An arginine stood out on one helix of the target, a DUF4936 family protein from Undibacterium, placing a positive charge beside a largely hydrophobic patch. The binder was a nanobody that met this surface with its CDR loops and part of its framework. All structures and binding effects described here were computed, and only experiments could confirm them.

Target sequence: MDCYIYYKAPEASSRQVQVCVQRLFRYLLDHHAVMNNAPLQMPILQRRPESEHGVQTWMEVYRNIPENFAHLAQDAAIASGIIEFLVGDRRLEYFIDADGN

Starting nanobody: QVQLQESGGGLVQPGGSLRLSCAASGDTSGIIARGWYRQAPGHQRELVAVKSISGSTYYTESVKGRFTISRDNARKMVYLQMNSLKPEDTAVYYCNAIRLDKRSPYDEFDDYWGQGTQVTVSS

Backbone model:
């Protein structure tokens, strides 16, 4: 199961978002490795190429997530400082491969 | 630099209450969030509660409804009111501040930590 987390932030905050996400990923990797016996796959940060009214859309991509990932991801986001730069909420969606794998 | 100092830890029975305090000194400009973390023996330091500069609060799931974070900007204080304490709340509690260095072209973040205060909940 994979998890996609997306949110909007002002274009002027683009660098701060990237720094905060680096901190967020470190928190997740450190806490996942201790709690779940298997390392979390390396997460990826992506962005839509377009801006809308000076606001960018960002996406965090997590492959093969553990159980209770949502609570850990929210703790990591808060610890990172990223919430200060967001427009609206962080949205979280779960996906599996189309063939059920 | 920012210096943080915790106080208010101690021994309490299950169901009891404690209030932790954290004083900040030095250059507090650029702080975007202050919070509390805890570390029990054999565990990673985990987030407990955070109060952002905008006034928003966050609590980790296990403490919601029992703990309250508050801030006194004039005294540069942050507090953690801990009610309905349980044995699993036993840990060293650390005060934290996140500072954004706006003078950097890359807007680097710094974490500042206190020395920690022991909270022990036992019957």
């Amino acid at each position: 199961m994979d998890c996609y987390i997306y949110y909007k932030a002002p274009e002027a905050s683009s660098r701060q978002v990237q720094v905060c996400v680096q901190r967020l990923f470190r928190y997740l990797l450190d806490h996942h490795a201790v709690m779940n016996n298997a390392p979390l796959q390396m997460p990826i940060l992506q962005r839509r190429p377009e801006s809308e009214h000076g606001v960018q859309t960002w996406m965090e991509v997590y492959r093969n997530i553990p159980e209770n990932f949502a609570h850990l991801a929210q703790d990591a986001a808060i610890a990172s400082g990223i919430i200060e730069f967001l427009v609206g909420d962080r949205r979280l969606e779960y996906f599996i491969d189309a063939d059920g794998n | 630099q920012v210096q943080l100092q915790e106080s208010g830890g101690g021994l309490v029975q299950p169901g009891g209450s404690l209030r932790l305090s954290c004083a900040a000194s030095g250059d507090t400009s650029g702080i975007i969030a202050r919070g509390w973390y805890r570390q029990a023996p054999g565990h990673q330091r985990e987030l407990v509660a955070v109060k952002s500069i905008s006034g928003s609060t966050y609590y980790t799931e296990s403490v919601k409804g029992r703990f309250t974070i508050s801030r006194d900007n004039a005294r540069k204080m942050v507090y953690l009111q801990m009610n309905s304490l349980k044995p699993e709340d036993t840990a060293v509690y650390y005060c934290n501040a996140i500072r954004l260095d706006k003078r950097s072209p890359y807007d680097e973040f710094d974490d500042y930590w206190g020395q920690g205060t022991q909270v022990t909940v036992s019957s």

Numbering ran sequentially along each chain, not by an antibody scheme. CDR3 covered that arginine, target R23, along with R15, Q16, V19 and C20. CDR1 and CDR2 faced the target's stretch from Q74 to E84, while the framework reached target Y27, H31 and A79. Each step changed the parent, meaning the best nanobody so far.

In step 1, changing S to K at position 52, Y to S at position 58 and D to S at position 107 severely compromised predicted affinity. Hydrogen bonds to target E84, D75 and Q16 disappeared. Binder K52 lay against E84 without forming a salt bridge, and S58 kept only I78 from the tyrosine's footprint on the target.

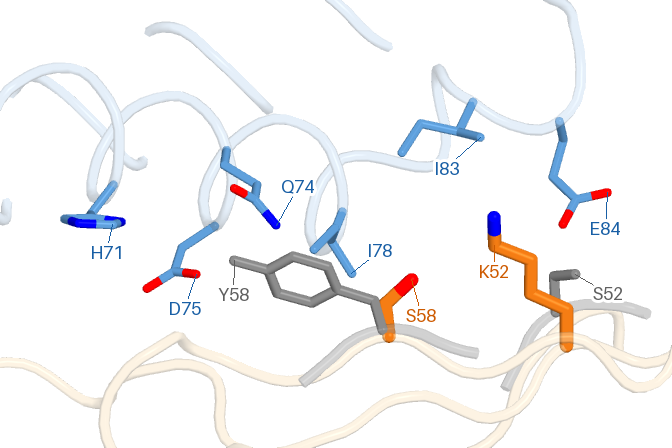
Y to S at position 58 and S to K at position 52 near target D75, I78 and E84, with old side chains gray, new ones orange and target residues blue. Dashes in these pictures mark polar contacts in a single prediction; the text counts only contacts that most of the models share.

Step 2 changed D to F at position 107 and D to S at position 111, and predicted binding was greatly weakened relative to the parent. The aspartates had provided a hydrogen bond to target Q16 and a salt bridge to target R23. The variant could not be placed reliably, perhaps partly because serine cannot balance the arginine's charge.

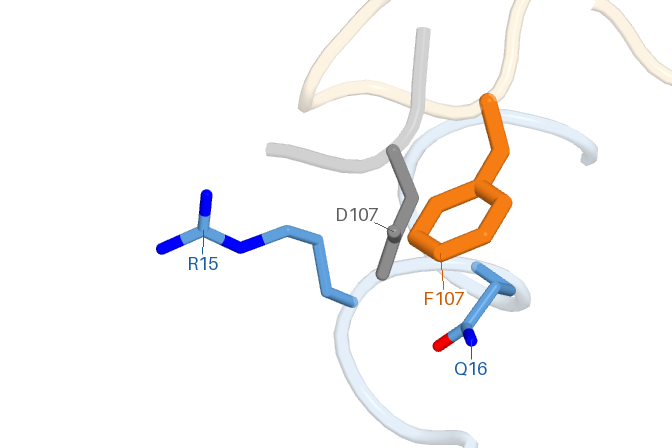
D to F at position 107, beside target R15 and Q16.

For step 3, L to D at position 100, Y to D at position 106 and F to N at position 109, the computed result was far weaker binding. No dependable complex emerged. The old side chains had covered target R15, V19, C20, R23 and F85, and small polar replacements probably suited the hydrophobic parts of that surface poorly.

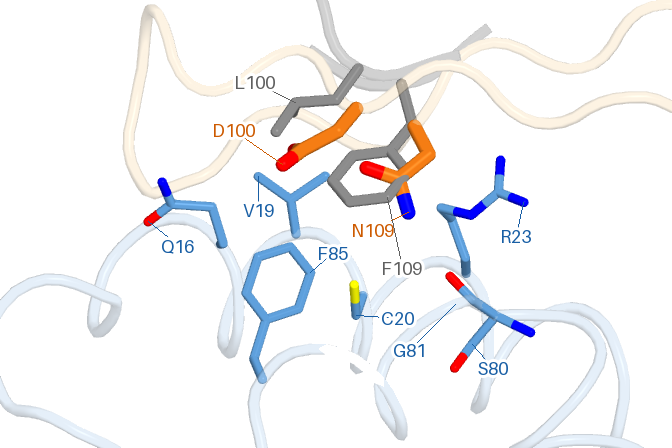
F to N at position 109 and L to D at position 100, laid onto the parent's pose near target V19, C20, R23 and F85.

The step 4 variant, with Y to F at position 58, I to R at position 98 and D to N at position 107, was predicted to bind much more weakly. Its position on the target was uncertain. Phenylalanine lacked the hydroxyl for bonding to target D75, and binder R98 may have brought a repelling charge close to target R23.

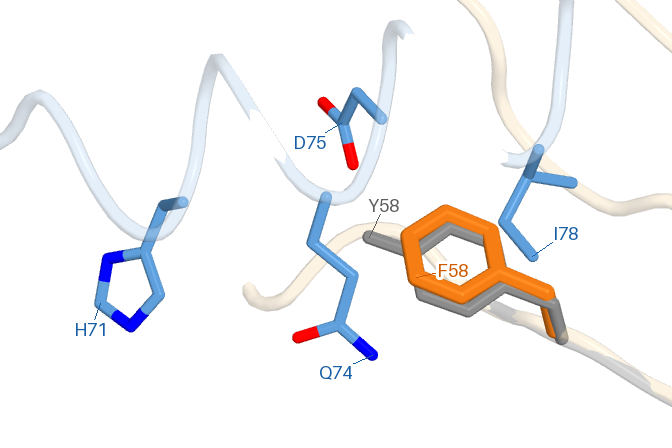
Y to F at position 58, overlaid on the parent's pose near target Q74, D75 and I78.

When step 5 introduced D to A at position 107, F to I at position 109 and D to Q at position 111, modelled binding was sharply weakened. The changes removed the charge paired with target R23, the ring over V19 and C20, and the hydrogen-bond partner of Q16. No trustworthy structure resulted, and their effects could not be separated.

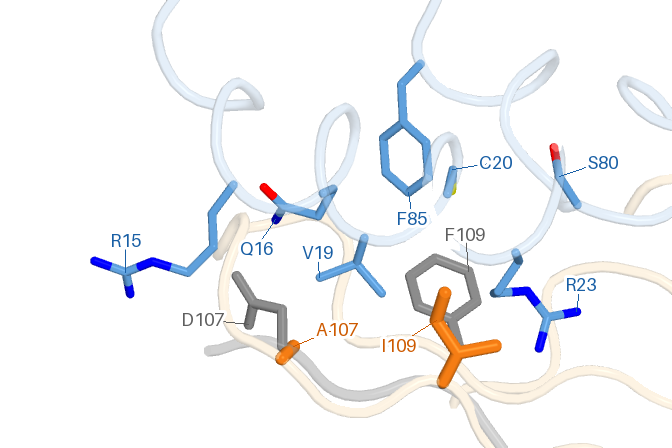
F to I at position 109 and D to A at position 107, set on the parent's pose near target Q16, V19 and R23.

In step 6, changing S to F at position 52, Y to M at position 106 and F to W at position 109 compromised predicted affinity. Binder F52 spread over target I78, G81, I83 and E84 but lost the hydrogen bond to E84, while M106 only grazed target R15. Binder W109 gained hydrogen bonds with target R23 and S80, yet left C20 and F85. The bond from binder D107 to target Q16 also went, and the new contacts apparently did not cover the losses.

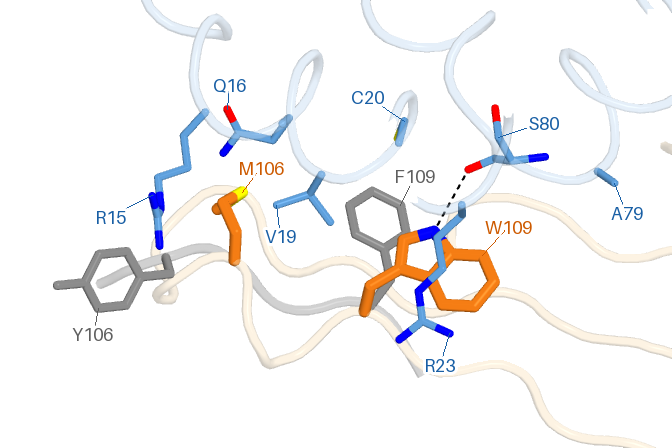
F to W at position 109 and Y to M at position 106, with target R15, V19, R23 and S80.

Step 7 changed Y to E at position 58, P to G at position 105 and F to L at position 109, and predicted binding fell far below the parent's. There was no reliable structure to inspect. Binder E58 may have been repelled by target D75, and glycine may have loosened the loop whose backbone had bonded to target R15.

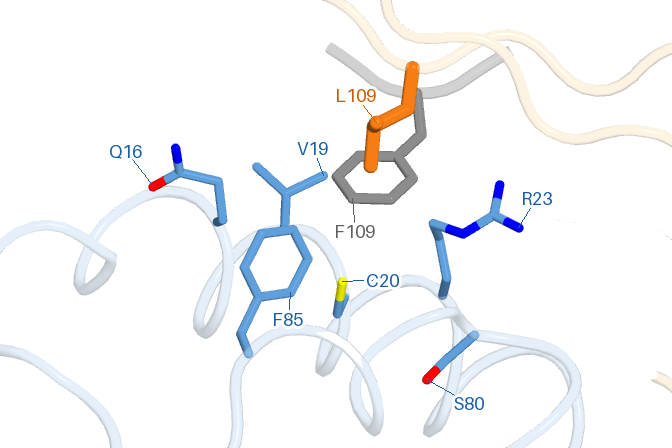
F to L at position 109, superimposed on the parent's pose near target V19, C20 and F85.

For step 8, I to K at position 53, Y to D at position 58 and F to L at position 109, the computation gave much weaker binding. The arrangement of the complex was left in doubt. As in step 7, an acid replaced the tyrosine beside target D75 and the ring over target V19 and C20 was gone, so either could have contributed.

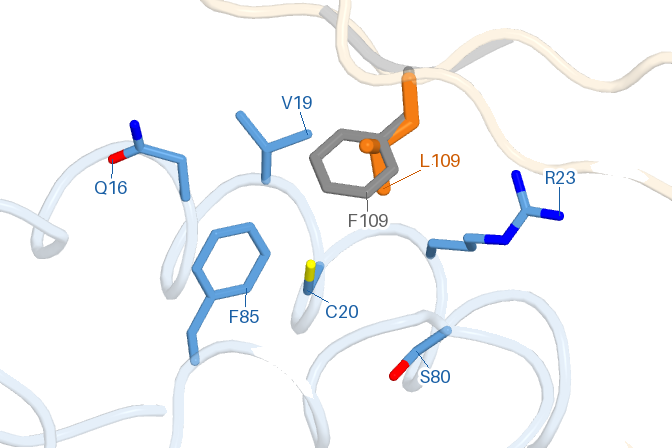
F to L at position 109, with target V19, C20, R23 and F85.

The step 9 variant, with I to T at position 32 and S to R at position 52, was expected to bind far more weakly. Binder R52 formed a salt bridge with target E84, but T32 lost its contact there. The nanobody shifted and gave up packing at target V19, V34 and A79, suggesting that the long arginine fitted only at a cost elsewhere.

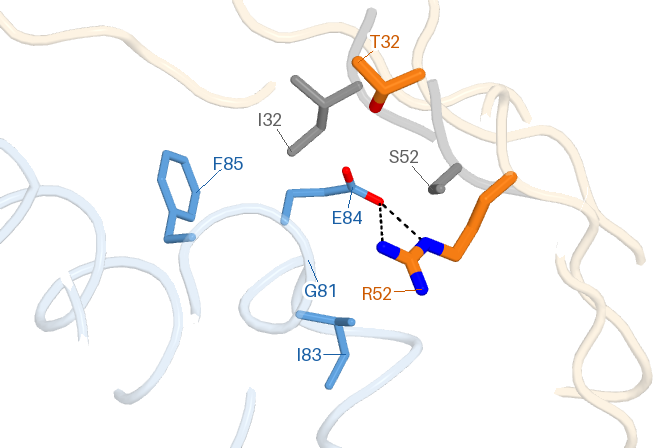
S to R at position 52 and I to T at position 32, near target I83, E84 and F85.

When step 10 introduced S to V at position 52 and S to G at position 54, predicted binding dropped steeply. Both changes removed hydroxyls near target E84, including the one at position 52 that had bonded to it. This hinted that the carboxylate favored a hydrogen-bond donor, although no credible complex was available to confirm it.

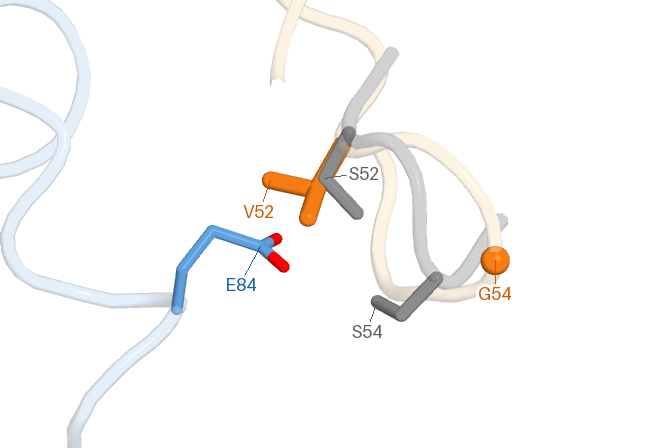
S to V at position 52 and S to G at position 54, laid onto the parent's pose beside target E84.

In step 11, changing I to N at position 32, Y to L at position 58 and F to I at position 109 badly compromised computed affinity. The original residues had rested on target E84, the D75 and I78 patch, and the V19 and C20 patch, respectively. Disturbing all the CDRs together may explain why no settled binding mode appeared.

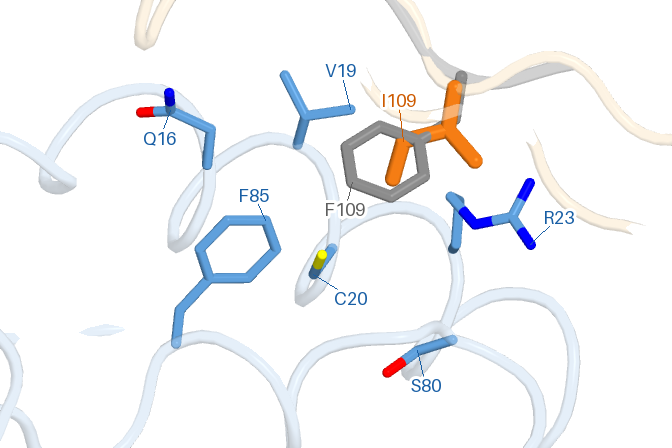
F to I at position 109, overlaid on the parent's pose near target V19, C20 and R23.

Step 12 changed Y to E at position 58, P to S at position 105 and D to E at position 111, and modelled binding was greatly weakened. Binder E111 kept the charge that had paired with target R23 but lengthened its reach, while E58 again put an acid near target D75. The variant's placement was too uncertain to show which mattered.

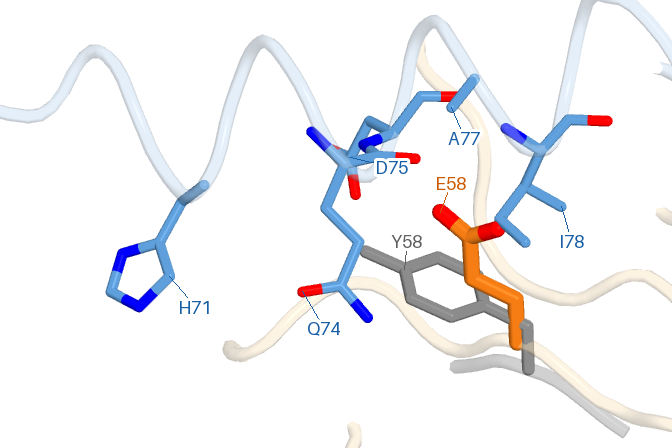
Y to E at position 58, set on the parent's pose near target Q74, D75 and I78.

For step 13, A to Y at position 33, S to P at position 104 and P to D at position 105, the computed result was tighter binding. Previously idle positions joined the interface: binder Y33 lay against target E84 and hydrogen-bonded to it, and P104 met target A12. Binder D105 kept the backbone bond to target R15, which evidently did not require proline. The gains seemed to outweigh losses such as the bond from binder D107 to target Q16, and all three changes were carried forward.

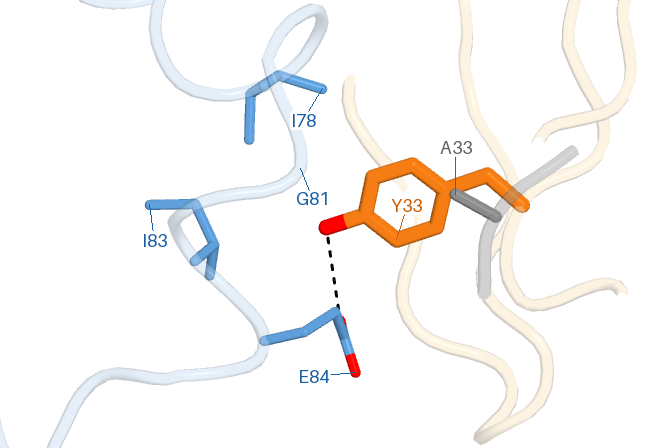
A to Y at position 33, with target I78, G81, I83 and E84.

The step 14 variant, with S to R at position 56 and I to L at position 98, was predicted to bind more strongly and became the parent. The contacts did not explain why. Binder R56 had no consistent partner in this model, and L98 only brushed target R23, A79 and G81.

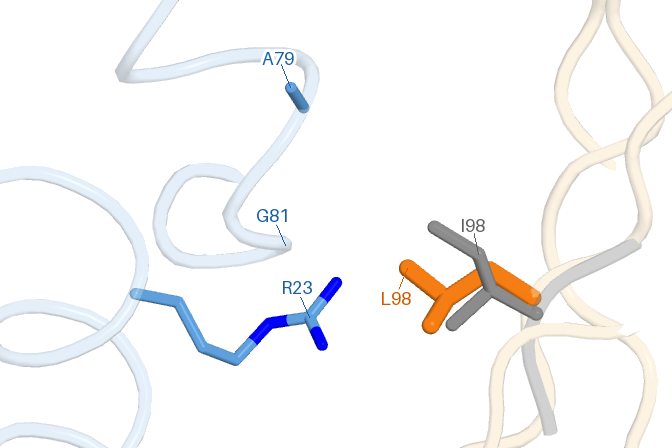
I to L at position 98, near target R23, A79 and G81.

When step 15 introduced S to T at position 52, Y to G at position 58 and D to E at position 101, predicted binding improved. Binder S52 had by then only skimmed target E84, whereas T52 hydrogen-bonded to it and also packed against I83. Binder G58 surrendered the tyrosine's bonds to target D75, and E101 made no lasting contact. Meanwhile, binder Y33 left target E84 to bond with R23 and the backbone of A79, and binder I32 reached target F85. Removing the bulky tyrosine may have allowed this rearrangement, though no variant isolated it. All three changes were kept.

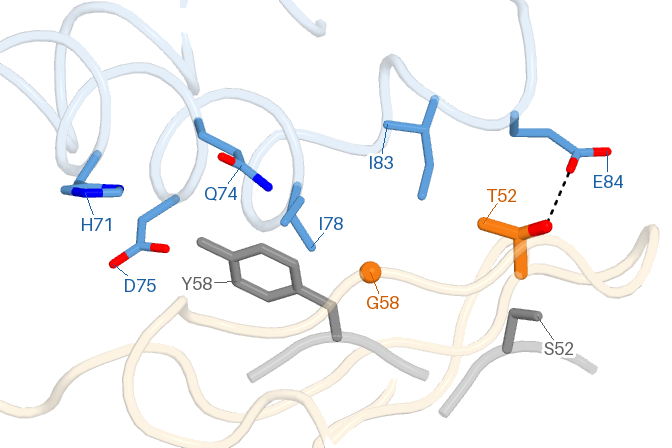
Y to G at position 58 and S to T at position 52, with target D75, I78, I83 and E84.

In step 16, changing R to G at position 56 and G to L at position 58 lowered predicted affinity. In the current parent, binder R56 lay along target I83 and E84 and bonded to the backbone of I83 and L86, all of which glycine forfeited. Binder L58 added packing on target I78 and I83, but Y33 lost its bonds to target R23 and A79. The extra hydrophobic contact apparently did not compensate.

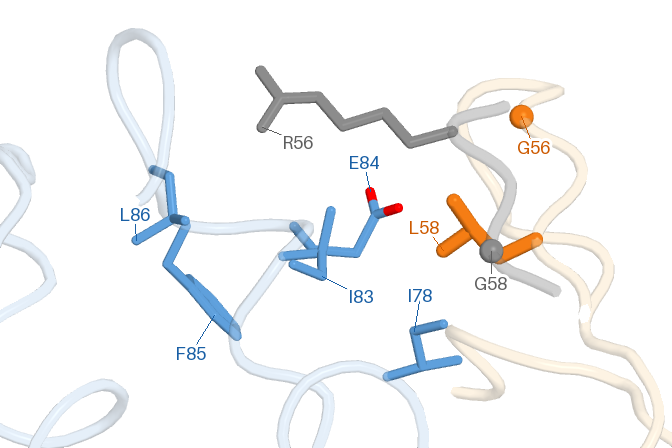
R to G at position 56 and G to L at position 58, near target I78, I83, E84 and L86.

Step 17 changed T to L at position 52, D to E at position 105 and D to F at position 107, and computed binding was far weaker than the parent's. Binder E105 preserved the backbone bond to target R15. Binder L52 and F107 still touched the target but lost the hydrogen bonds to its E84 and Q16. The nanobody also moved, shedding framework packing on target H31 and A79.

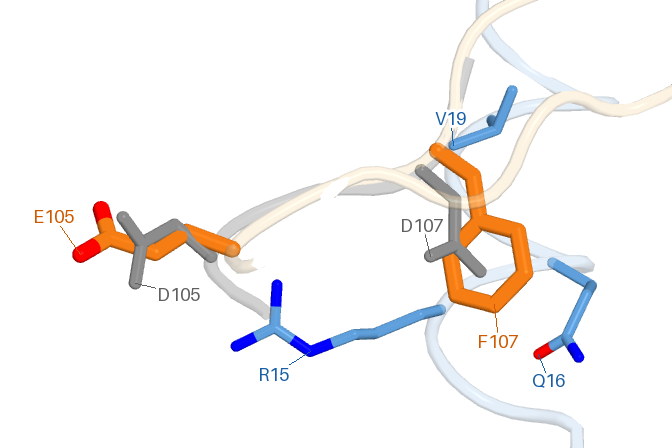
D to F at position 107 and D to E at position 105, beside target R15, Q16 and V19.

For step 18, L to Y at position 98, F to L at position 109 and D to W at position 111, the prediction was much weaker binding. Each replaced residue had contacted target R23. Losing the salt bridge while crowding the arginine with large rings was a plausible cause, but no reliable geometry was obtained.

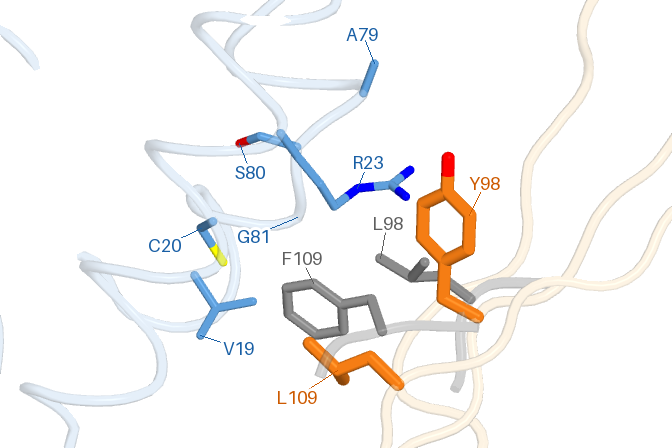
F to L at position 109 and L to Y at position 98, superimposed on the parent's pose near target V19, C20, R23 and A79.

The step 19 variant, with Y to D at position 59, L to E at position 98 and D to Y at position 105, was predicted to bind far more weakly. It found no convincing placement. Binder E98 might have paired with target R23, but it replaced a leucine already resting there, and binder D59 added negative charge near target D75.

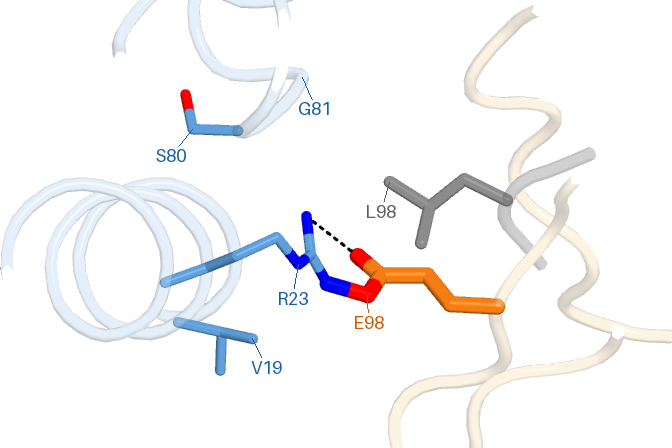
L to E at position 98, with target V19, R23, S80 and G81.

The best design was the one from step 15, which combined the changes of steps 13, 14 and 15. Its predicted binding was far better than the starting nanobody's, and its interface was modelled with confidence.

Final nanobody: QVQLQESGGGLVQPGGSLRLSCAASGDTSGIIYRGWYRQAPGHQRELVAVKTISGRTGYTESVKGRFTISRDNARKMVYLQMNSLKPEDTAVYYCNALRLEKRPDYDEFDDYWGQGTQVTVSS

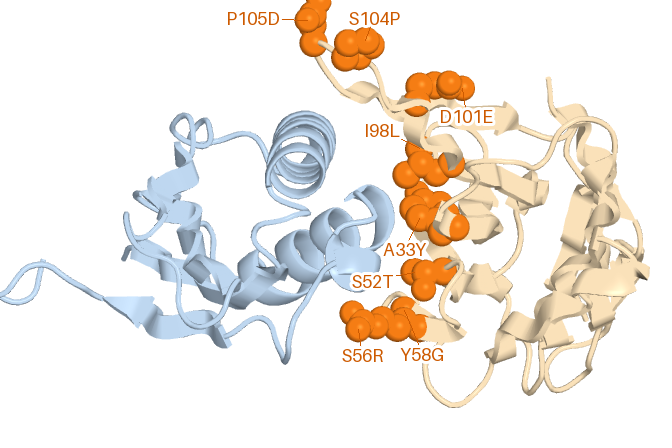
The whole final complex, with the target pale blue, the binder pale orange and side chains that differ from the start as orange spheres.

The predictions favored a binder that surrounded target R23, using an aspartate at position 111 for the salt bridge, a tyrosine at 33 for hydrogen bonding, a leucine at 98 for packing, and a phenylalanine at 109 that also covered target V19 and C20. Every variant that replaced binder F109 or D111 fared worse, although always alongside other changes. Nearby, the backbone of binder positions 103 to 105 held target R15, and binder D107 bonded to target Q16.

Around target E84, the models preferred small hydroxyl side chains at binder positions 52 and 54, with an arginine at 56 reaching the target backbone at I83 and L86. In that setting, position 58 could be as small as glycine. The binder's framework residues Y37, Q44, R45, L47, T60 and E61 completed the interface, but alternatives there went untested. The combinations that the predictions disfavored put long or purely hydrophobic side chains at position 52, acids near target D75, phenylalanine at 107, or charged or aromatic residues at 98.